Mutating a nanobody against a Streptomyces antitoxin

The target was a YwqK family antitoxin from Streptomyces, with this sequence: MRVNQKDIHTDEDLIAHYEEDEPFTGEVVSHDKEGRMIRLATYVSGILSGPQLQWYPDGTKRSEGRAKQGVVVGEWRKWHPNGRLAEQTFYSTTGCEEGFREWDKDGTLVDEGGRAPEADPPDTPDAPIDPAGLH

The binder was a nanobody, which started out as follows: QVQLQESGGGLVQAGGSLRLSCAASGSTLSILSSGWYRQAPGKQRELLASITSGGRTKYADSVKDRFTISRDNAKNTVYLQINSLKPEDTAVYYCNSGILDFTAGPAEYWGQGTQVTVSS

Computed backbone of the complex, before any changes:
């Protein structure tokens, strides 16, 4: 189920709800003032869990990663506005940074450290995810 | 709603020091990364220093050895110590933080800036 951020209510225990008092499970989307999709947050039982995404206004990916029970986990990616990969961060199951890689706008690796898996070479990101049925 | 508020700017004589603060308030789960930027009139905004959730820091060559970024996770606050200030350091200083926002998911926030003016 995909709903708009404006329709989500967060209770005093920081649990997200939609229309009824049931905790929300699904996708929550946010838009800029021109109606372009800029954020997608995934919830399970009212808590951030699953895929978390941001886009630049032109639909190019800005960031992508996963949460589990409100905590960042696994691989998180950021892209430059030109669509090239800018950053990888590797989080433990408890949200601790374990490793990273960084690239400049030309796709050159400029820094890395910690326990990162072998990086794929920088590549053109997937085409911007078409926001399904938005607006 | 998460808000970032810079403080600690002001007028200082050349050779002086200031400590800038960037406090996050609102529905914050965790600050994942932060950076300090500055912008002088007629110039592009430049990154000065960054810090990750793991404490990893980076500095621009122009401020290396004079500026120190740090964070206090208990206070959701990021600091920039700016030492040996020069007139060319005069600018508006901004913080930017990537935050897992409990109510909205991953987002980046900017503060409104704090003015630093260095007199000769």
């Amino acid at each position: 189920m995909r709903v708009n951020q404006k329709d989500i209510h967060t209770d005093e225990d920081l649990i997200a709800h939609y229309e009824e008092d049931e905790p929300f499970t699904g996708e929550v989307v946010s838009h800029d003032k021109e109606g372009r999709m800029i954020r997608l947050a995934t919830y399970v039982s009212g808590i951030l869990s699953g895929p978390q995404l941001q886009w630049y206004p032109d639909g190019t990916k800005r960031s992508e990663g996963r949460a589990k029970q409100g905590v960042v986990v696994g691989e998180w990616r950021k892209w430059h506005p030109n669509g090239r990969l800018a950053e990888q961060t590797f989080y433990s199951t408890t949200g601790c940074e374990e490793g990273f890689r960084e690239w400049d706008k030309d796709g050159t690796l400029v820094d890395e450290g910690g326990r990162a898996p072998e990086a794929d070479p920088p590549d053109t990101p997937d085409a911007p995810i078409d926001p399904a049925g938005l607006h | 709603q998460v808000q970032l508020q810079e403080s600690g700017g002001g007028l200082v004589q050349a050779g002086g020091s200031l400590r800038l603060s960037c406090a996050a308030s609102g529905s914050t789960l965790s600050i994942l990364s932060s950076g300090w930027y500055r912008q002088a009139p007629g110039k592009q905004r430049e990154l000065l220093a960054s810090i990750t959730s793991g404490g990893r820091t980076k500095y621009a060559d122009s401020v290396k050895d004079r500026f120190t970024i740090s964070r206090d996770n208990a206070k959701n606050t990021v600091y920039l110590q700016i030492n040996s200030l020069k007139p060319e350091d005069t600018a508006v200083y901004y913080c930017n933080s990537g935050i897992l926002d409990f109510t909205a998911g991953p987002a980046e926030y900017w503060g409104q800036g704090t003015q630093v003016t260095v007199s000769s």

The site lay mostly on the target's strands and neighboring loops. Every complex described here was a computer model, so each binding outcome was a prediction, never a measurement. Residues were numbered sequentially along each chain, without an antibody numbering scheme.

At the start, the binder's CDR1 rested Leu32 against the target's Val72. CDR2 faced an acidic patch made of the target's Glu97, Glu102 and Asp111. CDR3 ran from the target's Leu14, Tyr43 and Leu48 across to its Trp76 and Arg62. Each round added mutations to the current lead, meaning the best design so far, and was judged against it.

Round 1, G105L+A107N, was strongly disfavored by the calculation. Both positions lay in CDR3, where Gly105 had grazed the target's Ala41, Tyr43, Leu48 and Gln52, and Ala107 had brushed its Arg39 and Gln54. The variant could not be placed reliably on the target, so there were no new contacts to read. One possibility was that these small residues let the loop lie close to the surface, and larger ones left it no room.

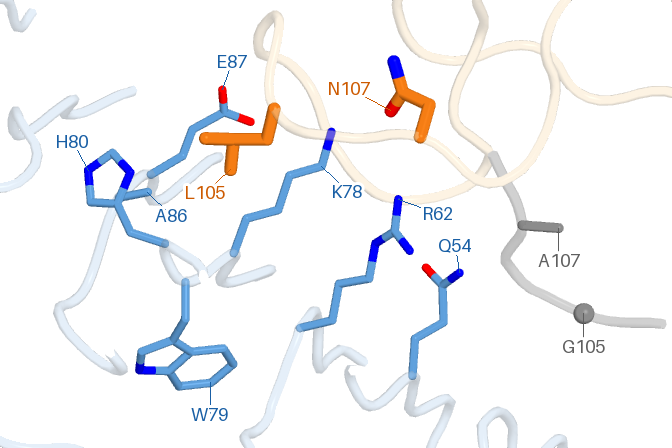
G105L+A107N is overlaid on the earlier design's pose, with old side chains in gray, new ones in orange, and target residues including Gln54, Arg62 and Lys78 in blue. Throughout, dashed lines are the polar contacts of just the one model drawn; the description keeps to bonds found in a majority of the models.

In round 2, R56N+D101S was predicted to bind far more weakly. Arg56 in CDR2 had formed a salt bridge with the target's Glu97 and leaned on its Phe100, while Asp101 in CDR3 had only skimmed the target's Leu48. No dependable pose emerged. Asparagine has neither the charge nor the reach of arginine, which made it the natural suspect, although the serine could also have contributed.

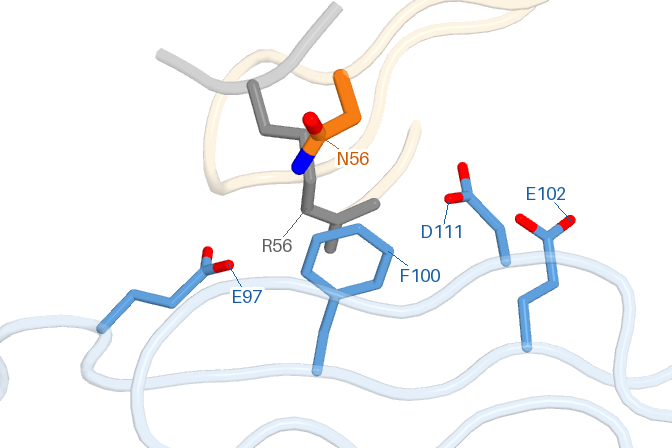
R56N is shown with the target's Glu97, Phe100, Glu102 and Asp111.

For round 3, D101I+T103V, the predicted effect was strongly negative. Thr103 in CDR3 had packed against the target's Thr10 and made backbone hydrogen bonds to its Gln5 and Tyr43. Valine is nearly the same shape and can offer the same backbone bonds, yet the model found no convincing complex. Asp101 had made little contact, so the old interface did not explain a loss this large.

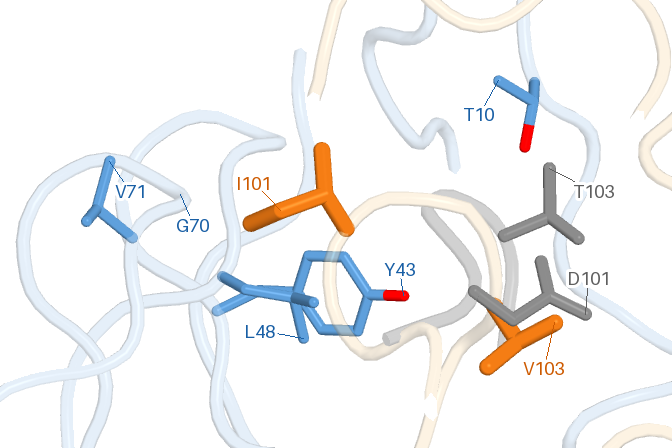
D101I+T103V is shown near the target's Thr10, Tyr43 and Leu48.

Round 4 brought G105F+A107V, which underperformed badly in silico. The two small CDR3 residues, previously in light contact around the target's Ala41 and Arg39, became an aromatic ring and a branched side chain, and the binding pose was left unresolved. Both newcomers were hydrophobic this time, which suggested that size, more than polarity, was the difficulty.

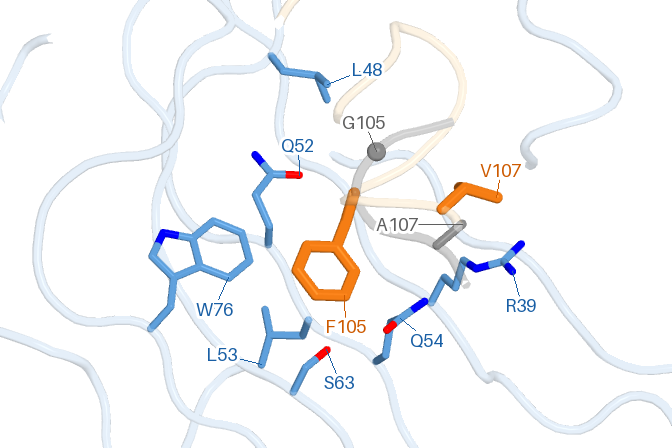
G105F+A107V is shown with target residues including Arg39, Leu48, Gln52 and Gln54.

In round 5, the calculation heavily disfavored S53N+L100I. Asn53 in CDR2 stayed in glancing contact with the target's Tyr91 and Glu97, as serine had, and also brushed its Gly95. Ile100 in CDR3 packed against the target's Leu48 just as leucine had. Further along the loop, the binder's Pro106 lost its packing against the target's Gln54. These modest differences did not account for the size of the drop.

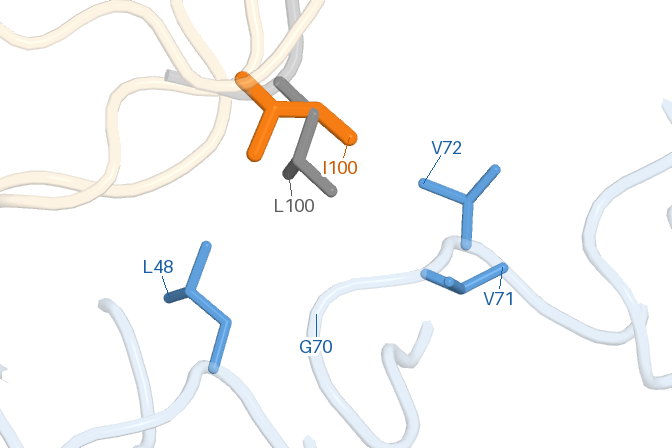
L100I is shown beside the target's Leu48, Gly70, Val71 and Val72.

Round 6, P106L+E108D, was predicted to bind more tightly. In CDR3, Pro106 had lain against the target's Gln52, Gln54 and Trp76, and leucine kept the last two. Asp108 preserved the salt bridge that glutamate had made with the target's Arg62 and added a hydrogen bond to its Gln54.

Elsewhere, the binder's Ser53 gained a hydrogen bond to the target's Tyr91, Phe102 gained packing on the target's Thr10 while Thr103 lost it, and Ala107 settled against the target's Arg39. Releasing the proline's backbone constraint and shortening the acid may have let the loop seat better, though neither mutation could be credited alone. Both were carried forward in the new current lead.

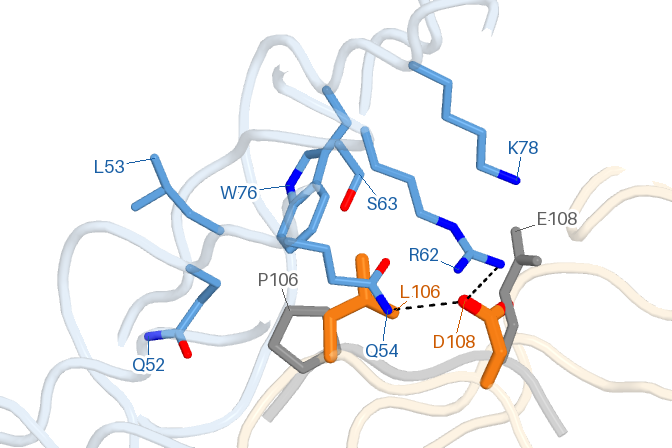
P106L+E108D is shown with target residues including Gln54, Arg62 and Trp76.

Round 7 combined D101I+L106P, and the predicted effect was sharply negative. Proline replaced the leucine that lay against the target's Gln54 and Trp76, and the model could no longer position the binder with any certainty. Proline had been compatible with a pose in the starting design, so suspicion fell on Ile101, shared with round 3. Asp101 may have mattered for the loop's own shape, but it was never changed alone.

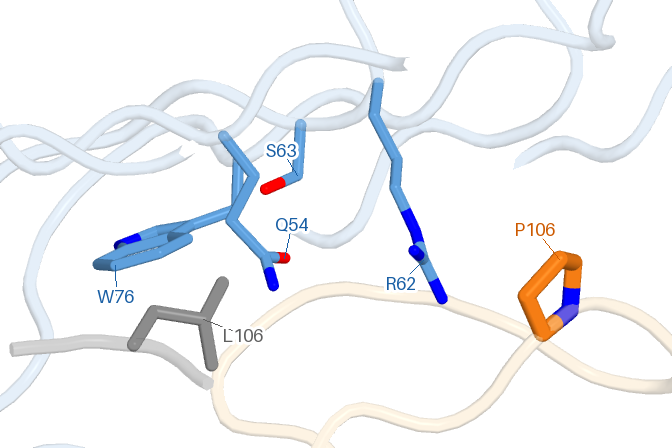
L106P is overlaid on the earlier design's pose, near the target's Gln54, Arg62, Ser63 and Trp76.

In round 8, G105M+D108H was expected to bind much more weakly. Asp108 had held the target's Arg62 by a salt bridge and its Gln54 by a hydrogen bond, and histidine offered no negative charge for the arginine. Methionine, although flexible, again put bulk where glycine had grazed the surface. Either change could have explained why no trustworthy pose appeared.

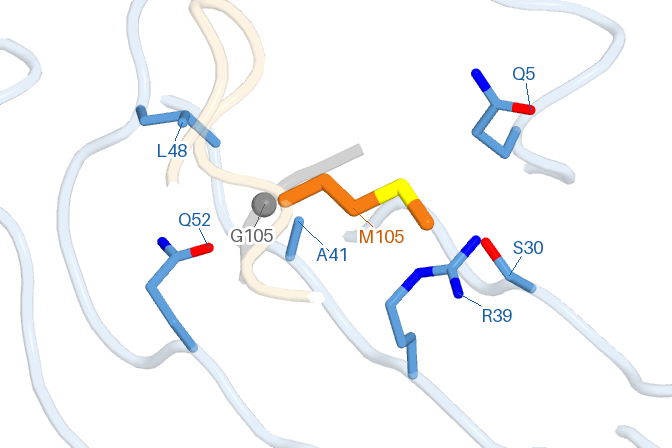
G105M is overlaid on the earlier design's pose, among target residues including Ala41, Leu48 and Gln52.

Round 9, R56V+D108N, underperformed the current lead by a wide margin in silico. In that lead, Arg56 formed salt bridges with the target's Glu87 and Glu102 and lay against its Phe100, whereas Val56 made no consistent contact. Asn108 left the target's Arg62 and Gln54, instead making a backbone hydrogen bond to its Lys78 and a hydrogen bond to its Thr89. The binder had adopted another pose, suggesting that one or both charges had helped fix its orientation.

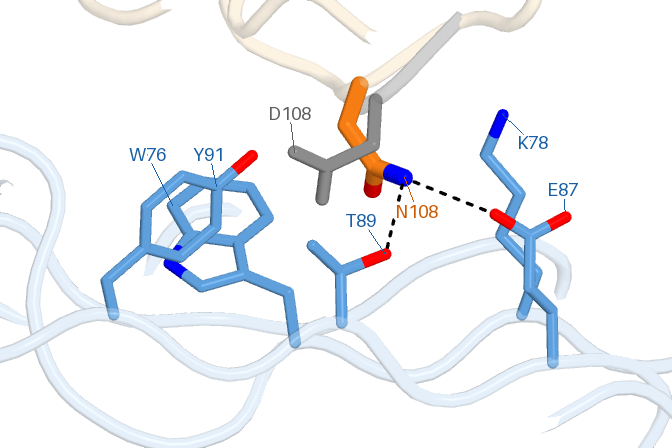
D108N is shown with the old binder overlaid on the new pose, near the target's Lys78, Glu87 and Thr89.

Round 10 paired L32I+G105Y, and the calculation strongly disfavored it. Leu32 in CDR1 had packed against the target's Val72, and the variant yielded no reliable placement. Isoleucine was a conservative replacement, while tyrosine was another large side chain at the binder's position 105. Crowding there seemed the likelier cause, without clearing the isoleucine.

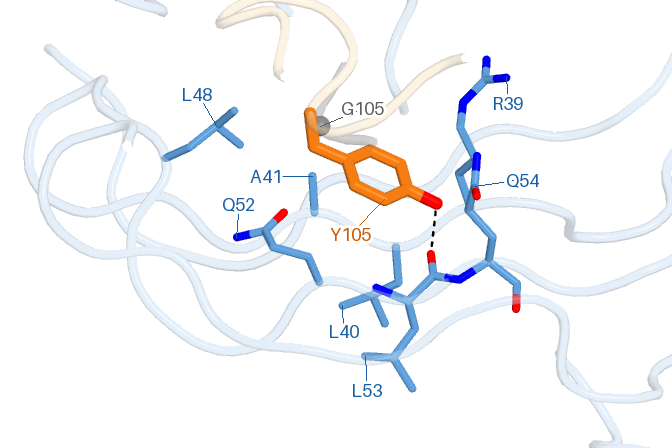
G105Y is shown among target residues including Ala41, Leu48, Gln52 and Gln54.

In round 11, F102A+T103L outperformed the current lead in silico. Phe102 in CDR3 had packed against the target's Thr10 and Leu14. Alanine gave up both contacts but retained a backbone hydrogen bond to the target's Tyr43. Leu103 lost threonine's backbone bonds to the target's Gln5 and Tyr43, and instead packed along its Ile8, His9 and Thr10.

The binder's Leu29 in CDR1 also exchanged the target's Gly70 for its Leu14, and Leu100 added packing against the target's Val72, while Ser33 lost a hydrogen bond to the target's Lys78. Removing the ring plausibly made room for neighboring leucines to cover the hydrophobic surface. The pair joined the current lead together.

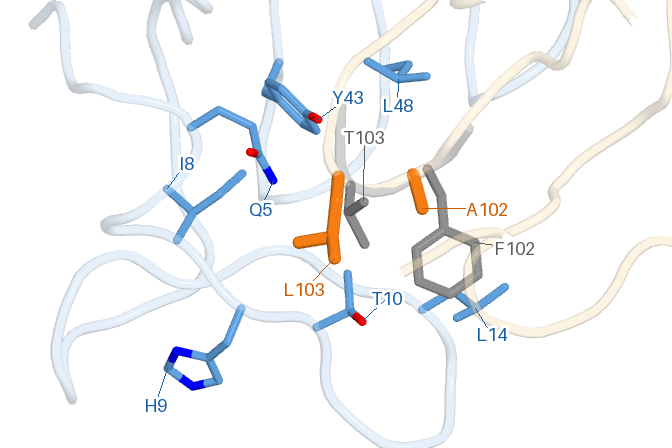
F102A+T103L is shown with target residues including Ile8, His9, Thr10, Leu14 and Tyr43.

Round 12, A102F+D108E, was predicted to bind more weakly. Glu108 still bridged to the target's Arg62, and the restored Phe102 kept its backbone bond to the target's Tyr43 while regaining Thr10 and Leu14. However, the binder's Leu29 slipped from the target's Leu14 back to Gly70. Leu103 lost the target's Ile8 and His9, gaining a backbone bond to its Gln5. The ring appeared to compete with its neighbors, though the longer acid may have shared the cost.

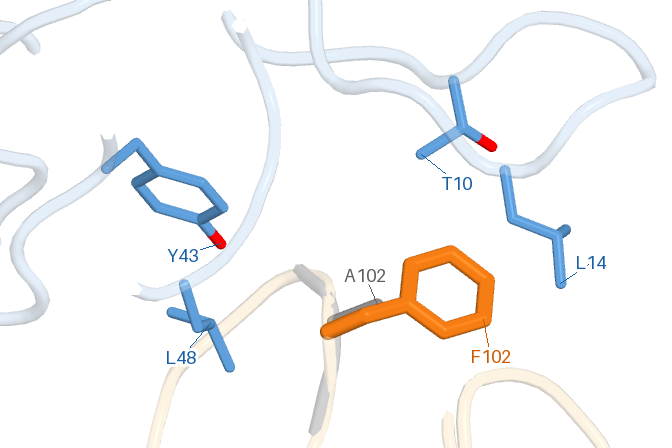
A102F is shown with the target's Thr10, Leu14, Tyr43 and Leu48.

For round 13, T52D+K58V, the predicted effect was large and negative. In CDR2, Thr52 had hydrogen bonded to the target's Glu97, and Lys58 had formed a salt bridge with its Glu102. The variant had no well-defined pose. Adding a negative charge and removing a positive one, both opposite an acidic patch, probably turned attraction toward repulsion.

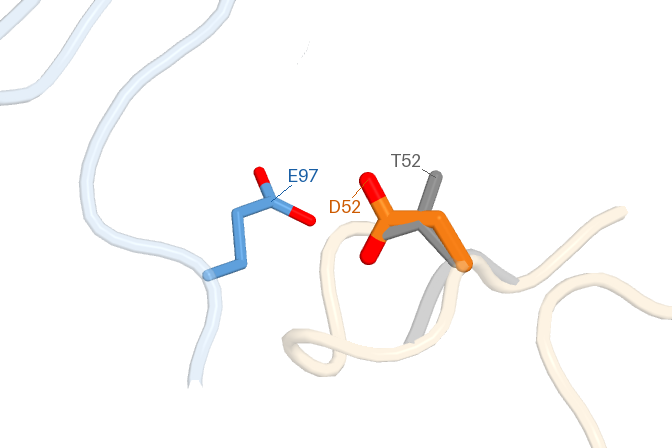
T52D is overlaid on the earlier design's pose, beside the target's Glu97.

Round 14, L29F+A107S, was disfavored by the calculation. Phe29 in CDR1 packed against the target's Leu14 and Leu48, as leucine had. Ser107 in CDR3 kept alanine's packing against the target's Arg39 and added a hydrogen bond to it, but the binder's Leu100 lost contact with the target's Val72. The larger ring may have disturbed that cluster, and the extra hydrogen bond did not bring a net gain.

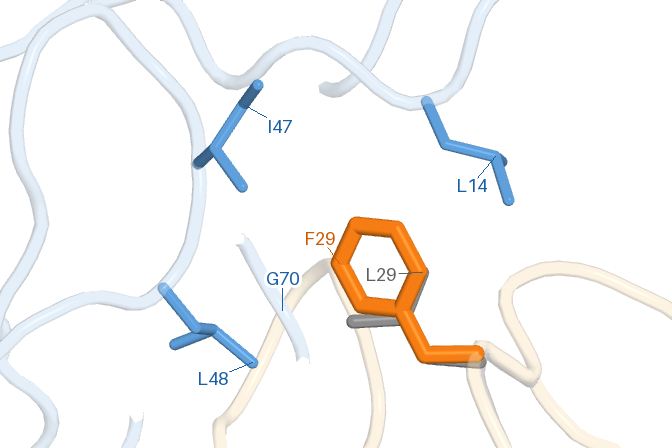
L29F is shown with the target's Leu14, Ile47, Leu48 and Gly70.

In round 15, K58Y+A102Y was predicted to bind far more weakly. Tyr58 lost lysine's salt bridge to the target's Glu102 and found no lasting replacement. The binder's Tyr102 kept the backbone bond to the target's Tyr43 and packed against its Thr10 and Leu14. Much as in round 12, Leu29 traded the target's Leu14 for Gly70, and Leu103 lost the target's Ile8 while gaining a backbone bond to its Gln5. The missing salt bridge may have made this drop the steeper one.

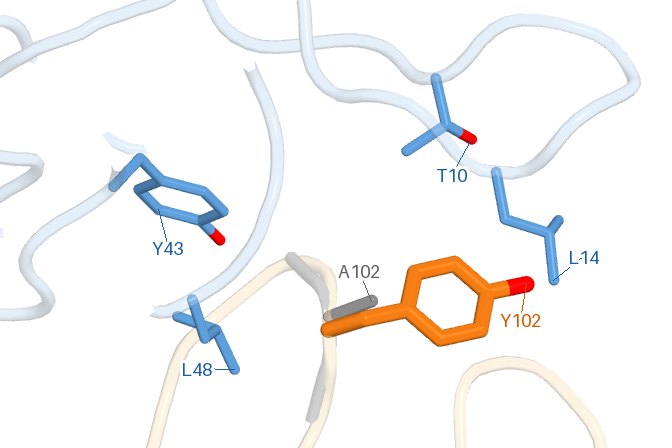
A102Y is shown beside the target's Thr10, Leu14, Tyr43 and Leu48.

The best design overall came from round 11 and carried F102A+T103L+P106L+E108D. It had a confidently modeled interface and was predicted to bind more tightly than the start. Its sequence was: QVQLQESGGGLVQAGGSLRLSCAASGSTLSILSSGWYRQAPGKQRELLASITSGGRTKYADSVKDRFTISRDNAKNTVYLQINSLKPEDTAVYYCNSGILDALAGLADYWGQGTQVTVSS

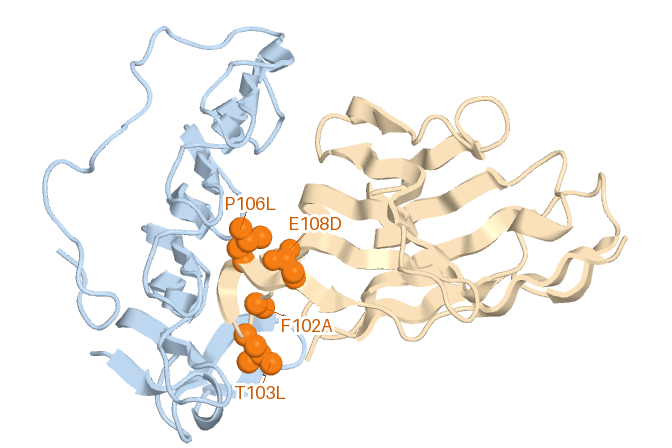
The final complex is shown with the target in pale blue, the binder in pale orange, and the side chains that differ from the start as orange spheres.

Because mutations always came in pairs, the preferences at single positions remained inferences. In CDR2, the predictions favored positive Arg56 and Lys58 facing the target's Glu97 and Glu102, with small hydroxyl side chains at 52 and 53 bonding to its Glu97 and Tyr91. In CDR3, they favored a short acid at 108 for the target's Arg62. They also favored leucines for packing: 29, 32 and 100 on the target's Leu14, Leu48 and Val72, 103 along its Ile8 to Thr10, and 106 against its Gln54 and Trp76.

Between those contacts, the predictions favored keeping the binder's Ala102, Gly105 and Ala107 small and leaving Asp101 in place. The changes to avoid, by these calculations, were bulk at 105, an aromatic ring at 102, an acid at 52, and any loss of charge at 56, 58 or 108.